The target is an HMA (heavy-metal-associated) domain-containing protein from a Pseudomonadota bacterium, possibly a single domain of a longer chain. The binder is a nanobody.

Target sequence: MRAVVIAISGMNNAAVARSVRSALELIRGVQDVEVRPQSAEAHVRFDPELVDDWQLCRAVQAVGCRGELRT

Starting nanobody: QVQLQESGGGLVQPGGSLRLSCAASGLISSLNYMSWYRQAPGKERELVATTNAAETDIQYADSVKGRFTISRDNAKNTVSLQMNSLKPEDTAVYYCNLFNFALGIWTAYWGQGTQVTVSS

This is the structural model for those sequences.
């Protein structure tokens, strides 16, 4: 398992935050998602053999937000 | 459900060119990304290039910008990587990847890999 933090732009209300959480949860290989609207972050724990960290950002982008990996 | 087959790898001299191809078959939706990754011995697998179906969201690793071009043929579900001005540091196994949203879930699929060797 790996963990990453994704900085998320465009997450301006609770409905968008729920869409981001759902997009990340609907990825095979993602185990845990914590969306923190106050810091504009998602904390994601995932299996790196099933999904790559760049792909997490692509799922975020598909719901209309911008995601950038942080350390 | 989905199978990927890479081709086009080989041995080439520095400064040369190769074109990699990957054909995807199976249940593939219009919402997907196709990508090339590579892994050299003793190194972690790294993203080389990625594109969505419409080719409106394209990214390259900095080390290959200006030298490599990703493209796709959606009628054949094929992604290609044109590799120009090859360097010894491009030597790696290159993997095709499909990240596909179907049946309510994103799933990543990997090819078996094709060897690219750049040596004088």
């Amino acid at each position: 398992m790996r963990a990453v933090v994704i900085a998320i732009s465009g997450m301006n209300n609770a409905a968008v935050a729920r869409s981001v959480r759902s997009a990340l949860e609907l990825i095979r290989g993602v185990q845990d998602v914590e969306v923190r609207p106050q810091s504009a972050e998602a904390h994601v724990r995932f299996d790196p053999e099933l999904v790559d960290d760049w792909q997490l950002c692509r799922a975020v982008q598909a719901v209309g937000c911008r995601g950038e990996l942080r350390t | 459900q989905v199978q990927l087959q890479e081709s086009g790898g080989g041995l080439v001299q520095p400064g040369g060119s190769l074109r990699l191809s990957c054909a995807a078959s199976g249940l593939i939706s219009s919402l997907n990304y196709m990508s090339w990754y590579r892994q050299a011995p003793g190194k972690e697998r790294e993203l080389v290039a990625t594109t969505n179906a419409a080719e409106t969201d394209i990214q390259y690793a900095d080390s290959v910008k200006g030298r490599f071009t990703i493209s796709r043929d959606n009628a054949k579900n094929t992604v290609s990587l044109q590799m120009n001005s090859l360097k010894p540091e491009d030597t790696a196994v290159y993997y095709c990847n499909l990240f596909n949203f179907a049946l309510g879930i994103w799933t990543a699929y990997w090819g078996q890999g094709t060897q690219v060797t750049v040596s004088s």

The target's site combines helix residues A23, L26, W54, Q55, R58, A59, Q61 and A62 with loop residues I27, R28 and P48 through D52. Numbering runs sequentially along each chain, without an antibody scheme. All structures and binding outcomes here are computed predictions, not measurements. Each mutant is compared with the parent, the best design so far.

## Mutant 1

How does T50->Y/F99->L/I105->L, in the binder's CDR2 and CDR3, compare with the start?

Result: It scores far below, and no reliable pose emerges. In the parent, F99 packs against target I27, V51 and Q55, I105 against target I27 and R28, and T50 grazes target R58. Leucines may fit poorly, or tyrosine may crowd the interface; the effects cannot be separated.

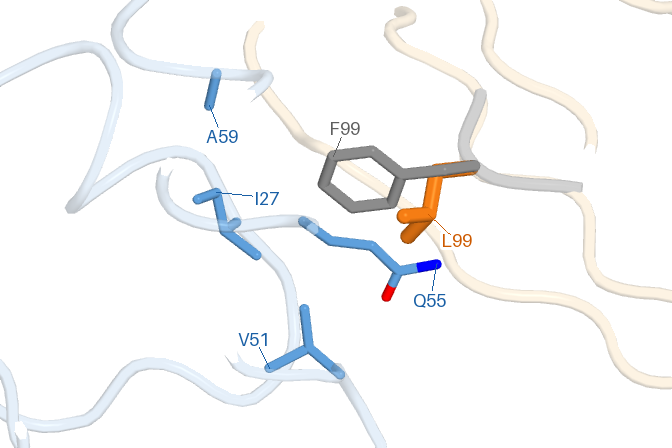
F99->L overlaid on the parent's pose near target I27, V51 and Q55, with the old side chain gray, the new one orange and target residues blue. Here and below, any dashes link polar atoms that lie close in one sampled model; a bond that most other predictions lack is treated as absent in the text.

## Mutant 2

What does A53->V do in CDR2?

Result: It scores about level with the parent, which stays. Neither alanine nor valine makes steady contact with the target, so the added bulk probably has nothing to act on.

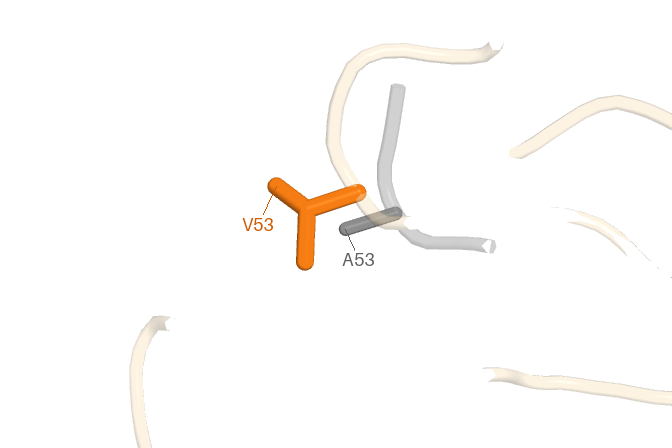
A53->V, with no target residue near enough to draw.

## Mutant 3

How does the CDR3 pair F99->A/W106->M fare?

Result: The mutant falls far below the parent and has no dependable pose. W106 ordinarily lies against target I27, A59 and A62, its backbone hydrogen-bonding to the backbone of target L26 and R28. Removing both aromatic rings plausibly strips away much of the hydrophobic packing.

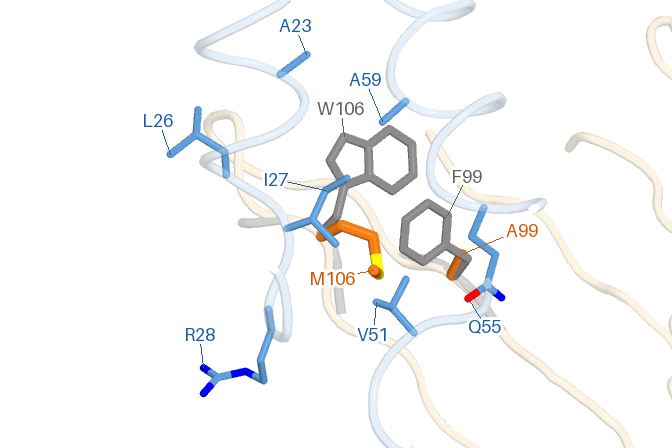
W106->M and F99->A overlaid on the parent's pose near target L26, I27, Q55 and A59.

## Mutant 4

What happens with T50->V in CDR2?

Result: This mutant scores above the parent and replaces it. Threonine only brushed target R58, whereas valine packs against it. A methyl in place of a hydroxyl may suit the arginine's carbon chain. The gain comes even though Y37 loses its hold on target D52, and F99 its contact with target V51.

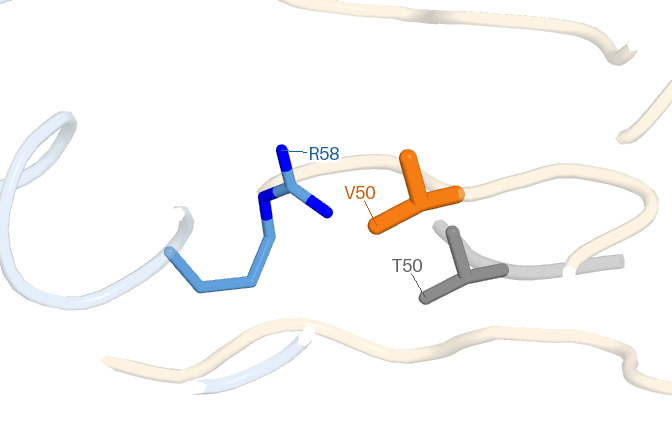
T50->V beside target R58.

## Mutant 5

Where does A54->S/A108->S, in CDR2 and CDR3, land?

Result: It scores above the parent, and both swaps carry forward. A108 lightly touched target L50 and Q55; serine's hydroxyl allows a hydrogen bond to that glutamine. Elsewhere, Y37 regains target D52 and Q59 hydrogen-bonds to target R58. Binder position 54 has no steady contact either way, so S108 is the likelier contributor, though it is not tested alone.

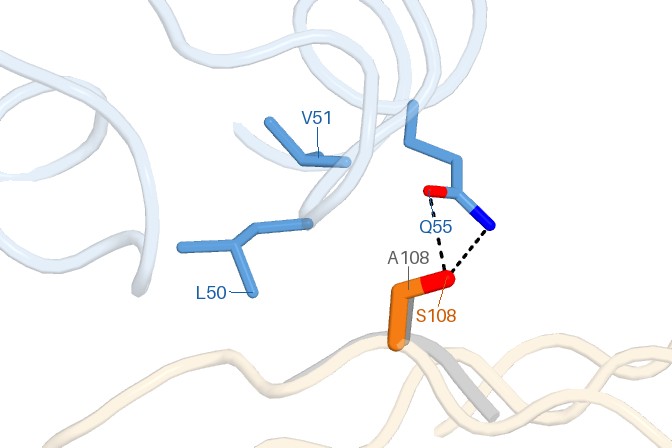
A108->S beside target L50, V51 and Q55.

## Mutant 6

What follows from V50->D/F99->D/I105->H, across CDR2 and CDR3?

Result: The score drops far below the parent's, with no trustworthy pose. V50 sat lightly against target R58, while F99 and I105 both covered target I27. Charged or polar replacements are probably costly to bury on that nonpolar patch.

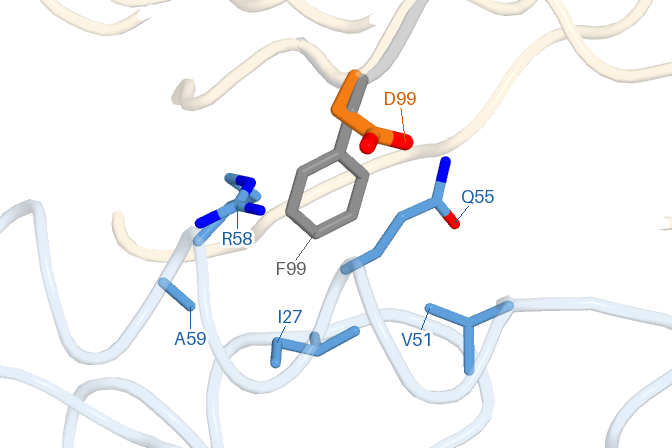
F99->D overlaid on the parent's pose near target I27, V51, Q55 and R58.

## Mutant 7

How does G104->E/I105->F in CDR3 compare?

Result: It scores far below the parent. The pose shifts, and neither new residue keeps steady contact. Glycine's slight touch on target L26 disappears, as does isoleucine's packing on target I27 and R28. Larger side chains may disturb the loop next to W106.

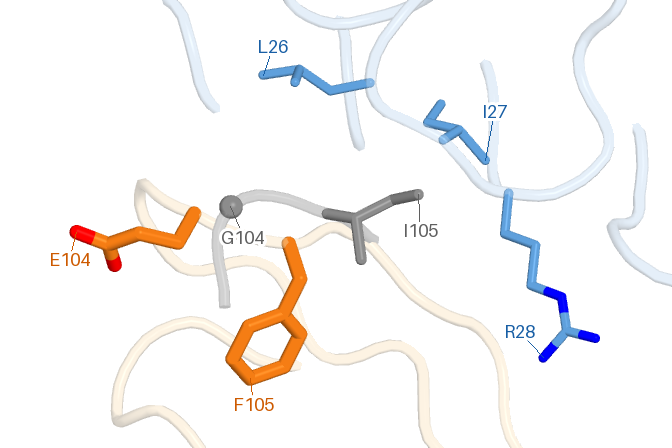
I105->F and G104->E with target L26, I27 and R28.

## Mutant 8

What is the effect of Y33->F/W106->R, in CDR1 and CDR3?

Result: Far below the parent, this mutant cannot be placed with confidence. Y33, which packed on target R58, loses only a hydroxyl. The more drastic swap trades W106's ring, resting on target I27 and A59, for a positive charge. That is the likelier cause, though unproven.

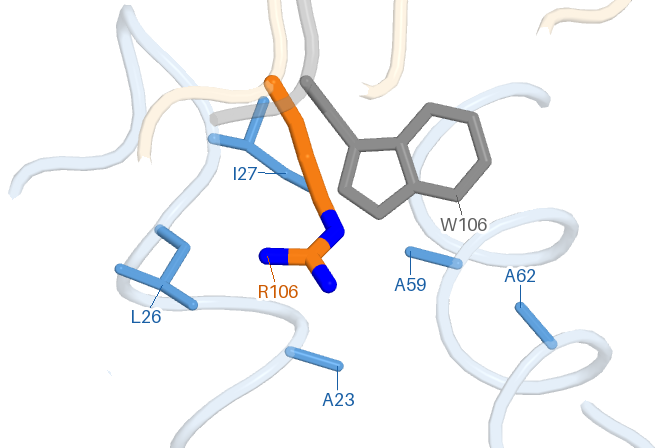
W106->R near target L26, I27, A59 and A62.

## Mutant 9

How does CDR3 respond to N97->H/G104->I/S108->L?

Result: The mutant scores far below the parent and lacks a reliable pose. N97 and S108 both hydrogen-bonded to target Q55. Leucine's side chain cannot do so, and histidine has a different geometry. Isoleucine may also restrict the loop where G104 skimmed target L26.

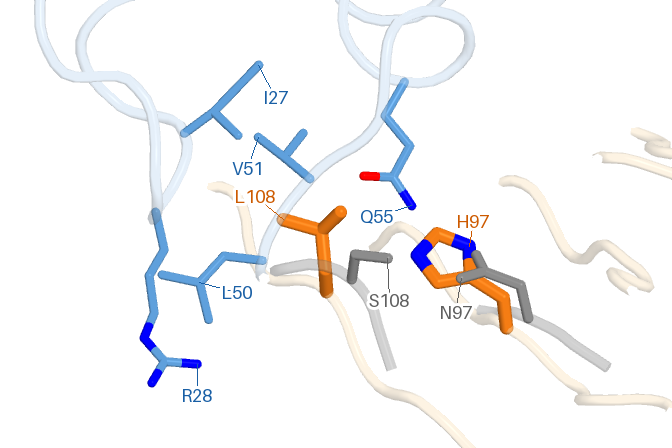
S108->L and N97->H near target L50, V51 and Q55.

## Mutant 10

What about F99->Y/T107->I/S108->F, all in CDR3?

Result: It lands far below the parent, its pose uncertain. T107 only grazed target R28, but F99 packed on target Q55 and its neighbors, and S108 hydrogen-bonded to that glutamine. Enlarging both may crowd the area while sacrificing serine's bond.

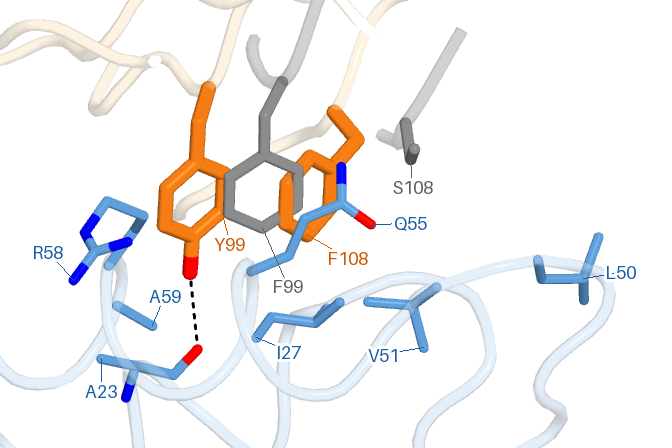
F99->Y and S108->F near target I27, V51, Q55 and R58.

## Mutant 11

How does Y33->E/V50->N/N100->Q, with a swap in each CDR, perform?

Result: It scores above the parent and becomes the new one. E33 keeps tyrosine's packing on target R58 and adds a salt bridge. N50 packs on target W54, where valine had only brushed R58. Position 100 has no steady contact before or after.

Elsewhere, framework R45 gains a salt bridge to target D52, and S108 packs on target V51. Q59 trades its bond to target R58 for packing on W54, and F99 leaves target I27 and V51. Better charge pairing is a plausible explanation, but no swap is isolated.

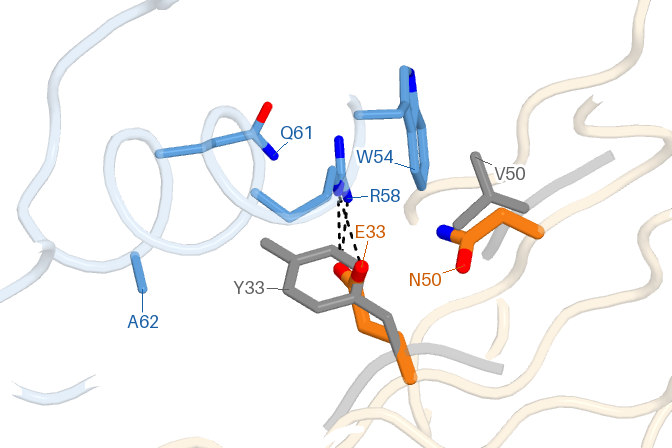
Y33->E and V50->N with target W54, R58 and Q61.

## Mutant 12

What comes of G104->W/S108->N in CDR3?

Result: This pair scores far below the parent. Tryptophan, like glycine, scarcely reaches target L26. N108 keeps the bond to target Q55 and adds one to target L50's backbone, but gives up packing on V51. N97 loses its bond to target Q55 and Q59 leaves target W54, while Y37 bonds to W54 and F99 returns to target I27. These mixed changes do not clearly explain so large a drop.

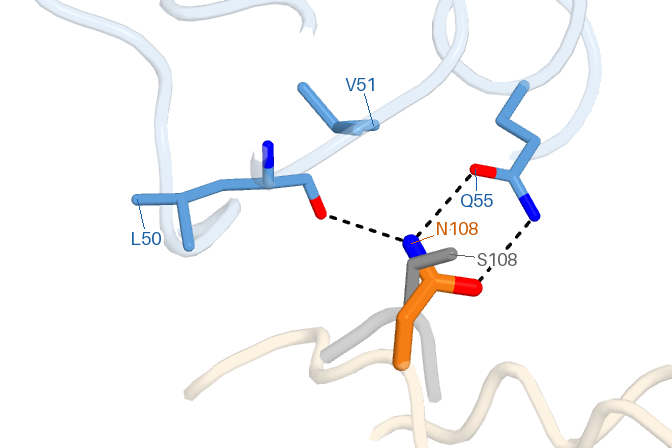
S108->N beside target L50, V51 and Q55.

## Mutant 13

What does N97->Q do in CDR3?

Result: The swap alone puts the mutant far below the parent, without a credible pose. Glutamine offers the same amide that asparagine uses to bond target Q55, but one carbon farther out. The position seems to require a precise reach.

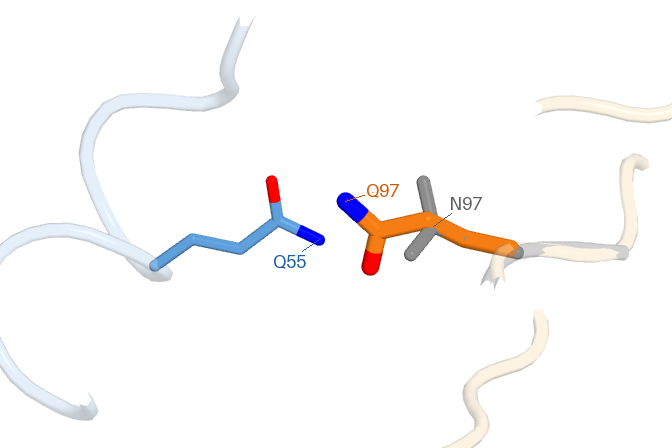
N97->Q overlaid on the parent's pose beside target Q55.

## Mutant 14

Where does E33->F/F101->Y/L103->G, in CDR1 and CDR3, fall?

Result: It scores below the parent. F33 still packs on target R58 but cannot form the salt bridge, a likely cost. Y101 gains a faint touch on target L26, and position 103 stays out of steady contact. F99 regains target I27, while N50 and S108 lose their packing on target W54 and V51, respectively.

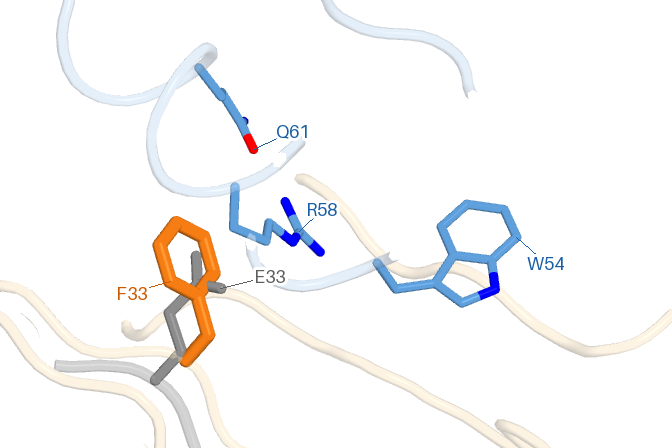
E33->F with target W54, R58 and Q61.

## Mutant 15

How does the CDR3 set F99->Y/G104->N/S108->G compare?

Result: Its score is far below the parent's. Y99 keeps packing on target Q55 but loses R58. G108 gives up serine's contacts with target Q55 and V51, merely skimming L50, and N104 only brushes target L26, as glycine did. D57's bond to target Q61 and W106's packing on target A59 also vanish, suggesting a looser fit overall.

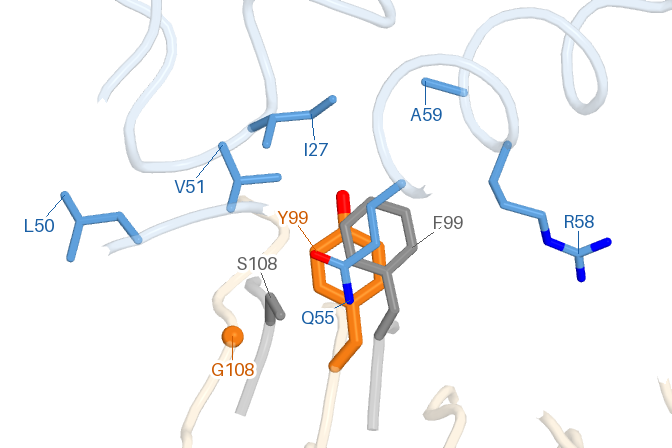
F99->Y and S108->G near target L50, V51, Q55 and R58.

## Mutant 16

What happens with D57->E/F99->L/I105->V, in CDR2 and CDR3?

Result: The mutant scores far below the parent, and no firm pose is found. D57 paired with target R58 and Q61, F99 packed on target Q55 and R58, and I105 spanned target L26 to R28. Each swap keeps its charge or hydrophobicity but changes size, which suggests that shape matters at one or more of them.

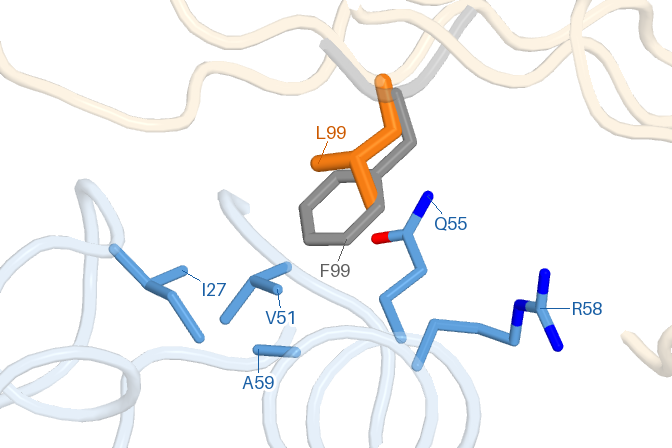
F99->L near target I27, Q55 and R58.

## Mutant 17

How does F99->W/G104->P in CDR3 fare?

Result: It comes in far below the parent. W99 packs on target I27, V51 and Q55 but leaves R58, and P104 stays at the fringe of target L26. Binder Q59, W106 and S108 lose packing on target W54, A59 and V51, respectively. The larger ring or the rigid proline may be displacing its neighbors.

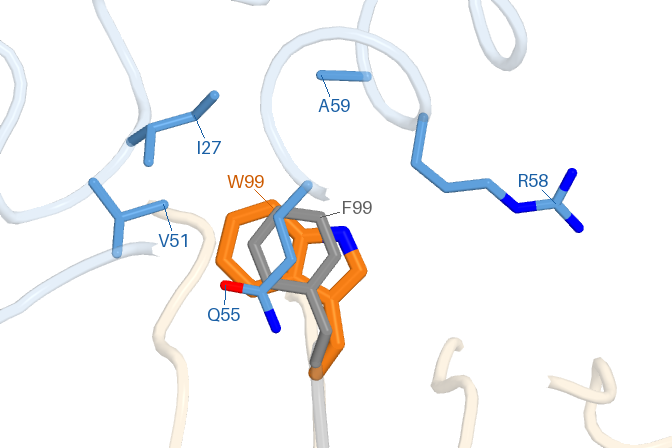
F99->W with target I27, V51, Q55 and R58.

## Mutant 18

What is the outcome of E33->Q/T107->I/S108->A, in CDR1 and CDR3?

Result: This mutant scores far below the parent. Neutral Q33 loses the salt bridge and only grazes target W54 and R58. A108 loses the bond to target Q55 and firm packing on V51. I107 packs on target R28, which threonine only brushed, but I105 slips off target I27. The added packing apparently cannot offset these losses.

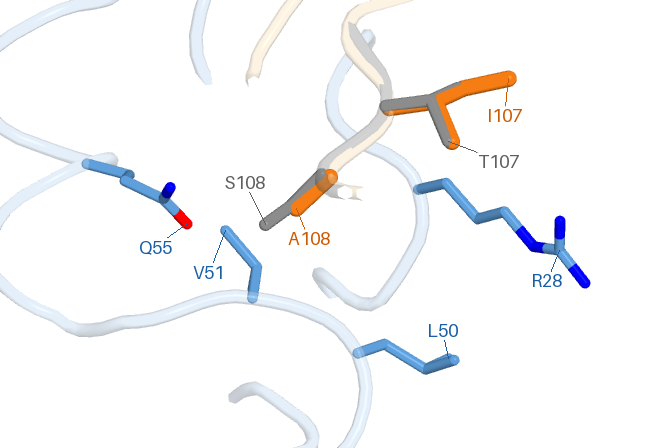
S108->A and T107->I with target R28, L50, V51 and Q55.

## Mutant 19

What does F99->Y do by itself in CDR3?

Result: It scores far below the parent, with no dependable pose. The ring that packs on target Q55 and R58 gains only a hydroxyl, so there may be little room or no good partner for that group. This swap could have contributed to the drops in mutants 10 and 15.

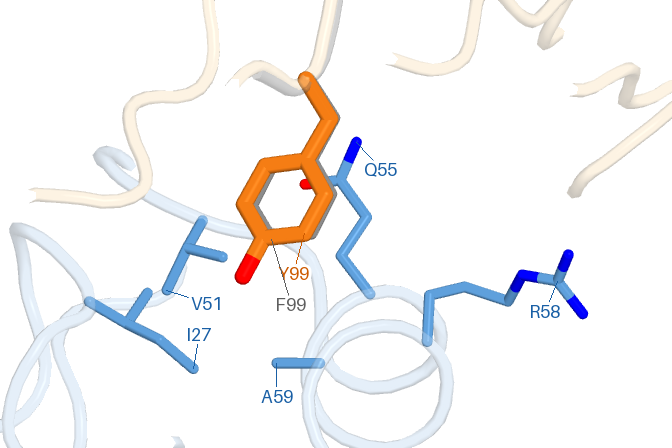
F99->Y overlaid on the parent's pose near target I27, Q55 and R58.

## What the target wants

The best design is mutant 11, which differs from the start by Y33->E/T50->N/A54->S/N100->Q/A108->S. It scores far above the start, and its interface is predicted with confidence.

Final nanobody: QVQLQESGGGLVQPGGSLRLSCAASGLISSLNEMSWYRQAPGKERELVANTNASETDIQYADSVKGRFTISRDNAKNTVSLQMNSLKPEDTAVYYCNLFQFALGIWTSYWGQGTQVTVSS

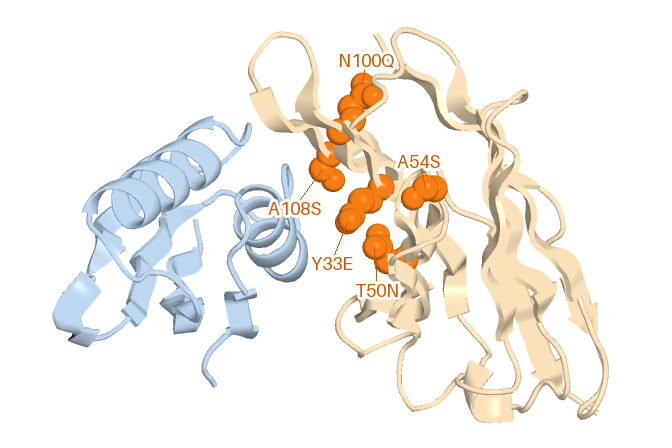
The final complex, target pale blue and binder pale orange, with side chains that differ from the start as orange spheres.

The predictions favor a closely fitted CDR3. Binder I105 and W106 supply hydrophobic packing around target I27, and W106's backbone pairs with that of target L26 and R28. Target Q55 is best served by short hydrogen-bonding side chains, N97 and S108, with F99's plain aromatic ring packed against it.

Around that core, the predictions favor complementary charges: binder E33 and D57 at target R58, and binder R45 at target D52, which Y37 also hydrogen-bonds. Binder L47, N50 and Q59 pack on target W54. Position 50 allows some variety, since valine and asparagine each appear in improved mutants.

The clearest things to avoid are lengthening N97 and adding a hydroxyl to F99, each very costly alone. Mutants that replace G104, I105, W106 or S108, or remove E33's charge, also score below their parents, although those swaps always come with others.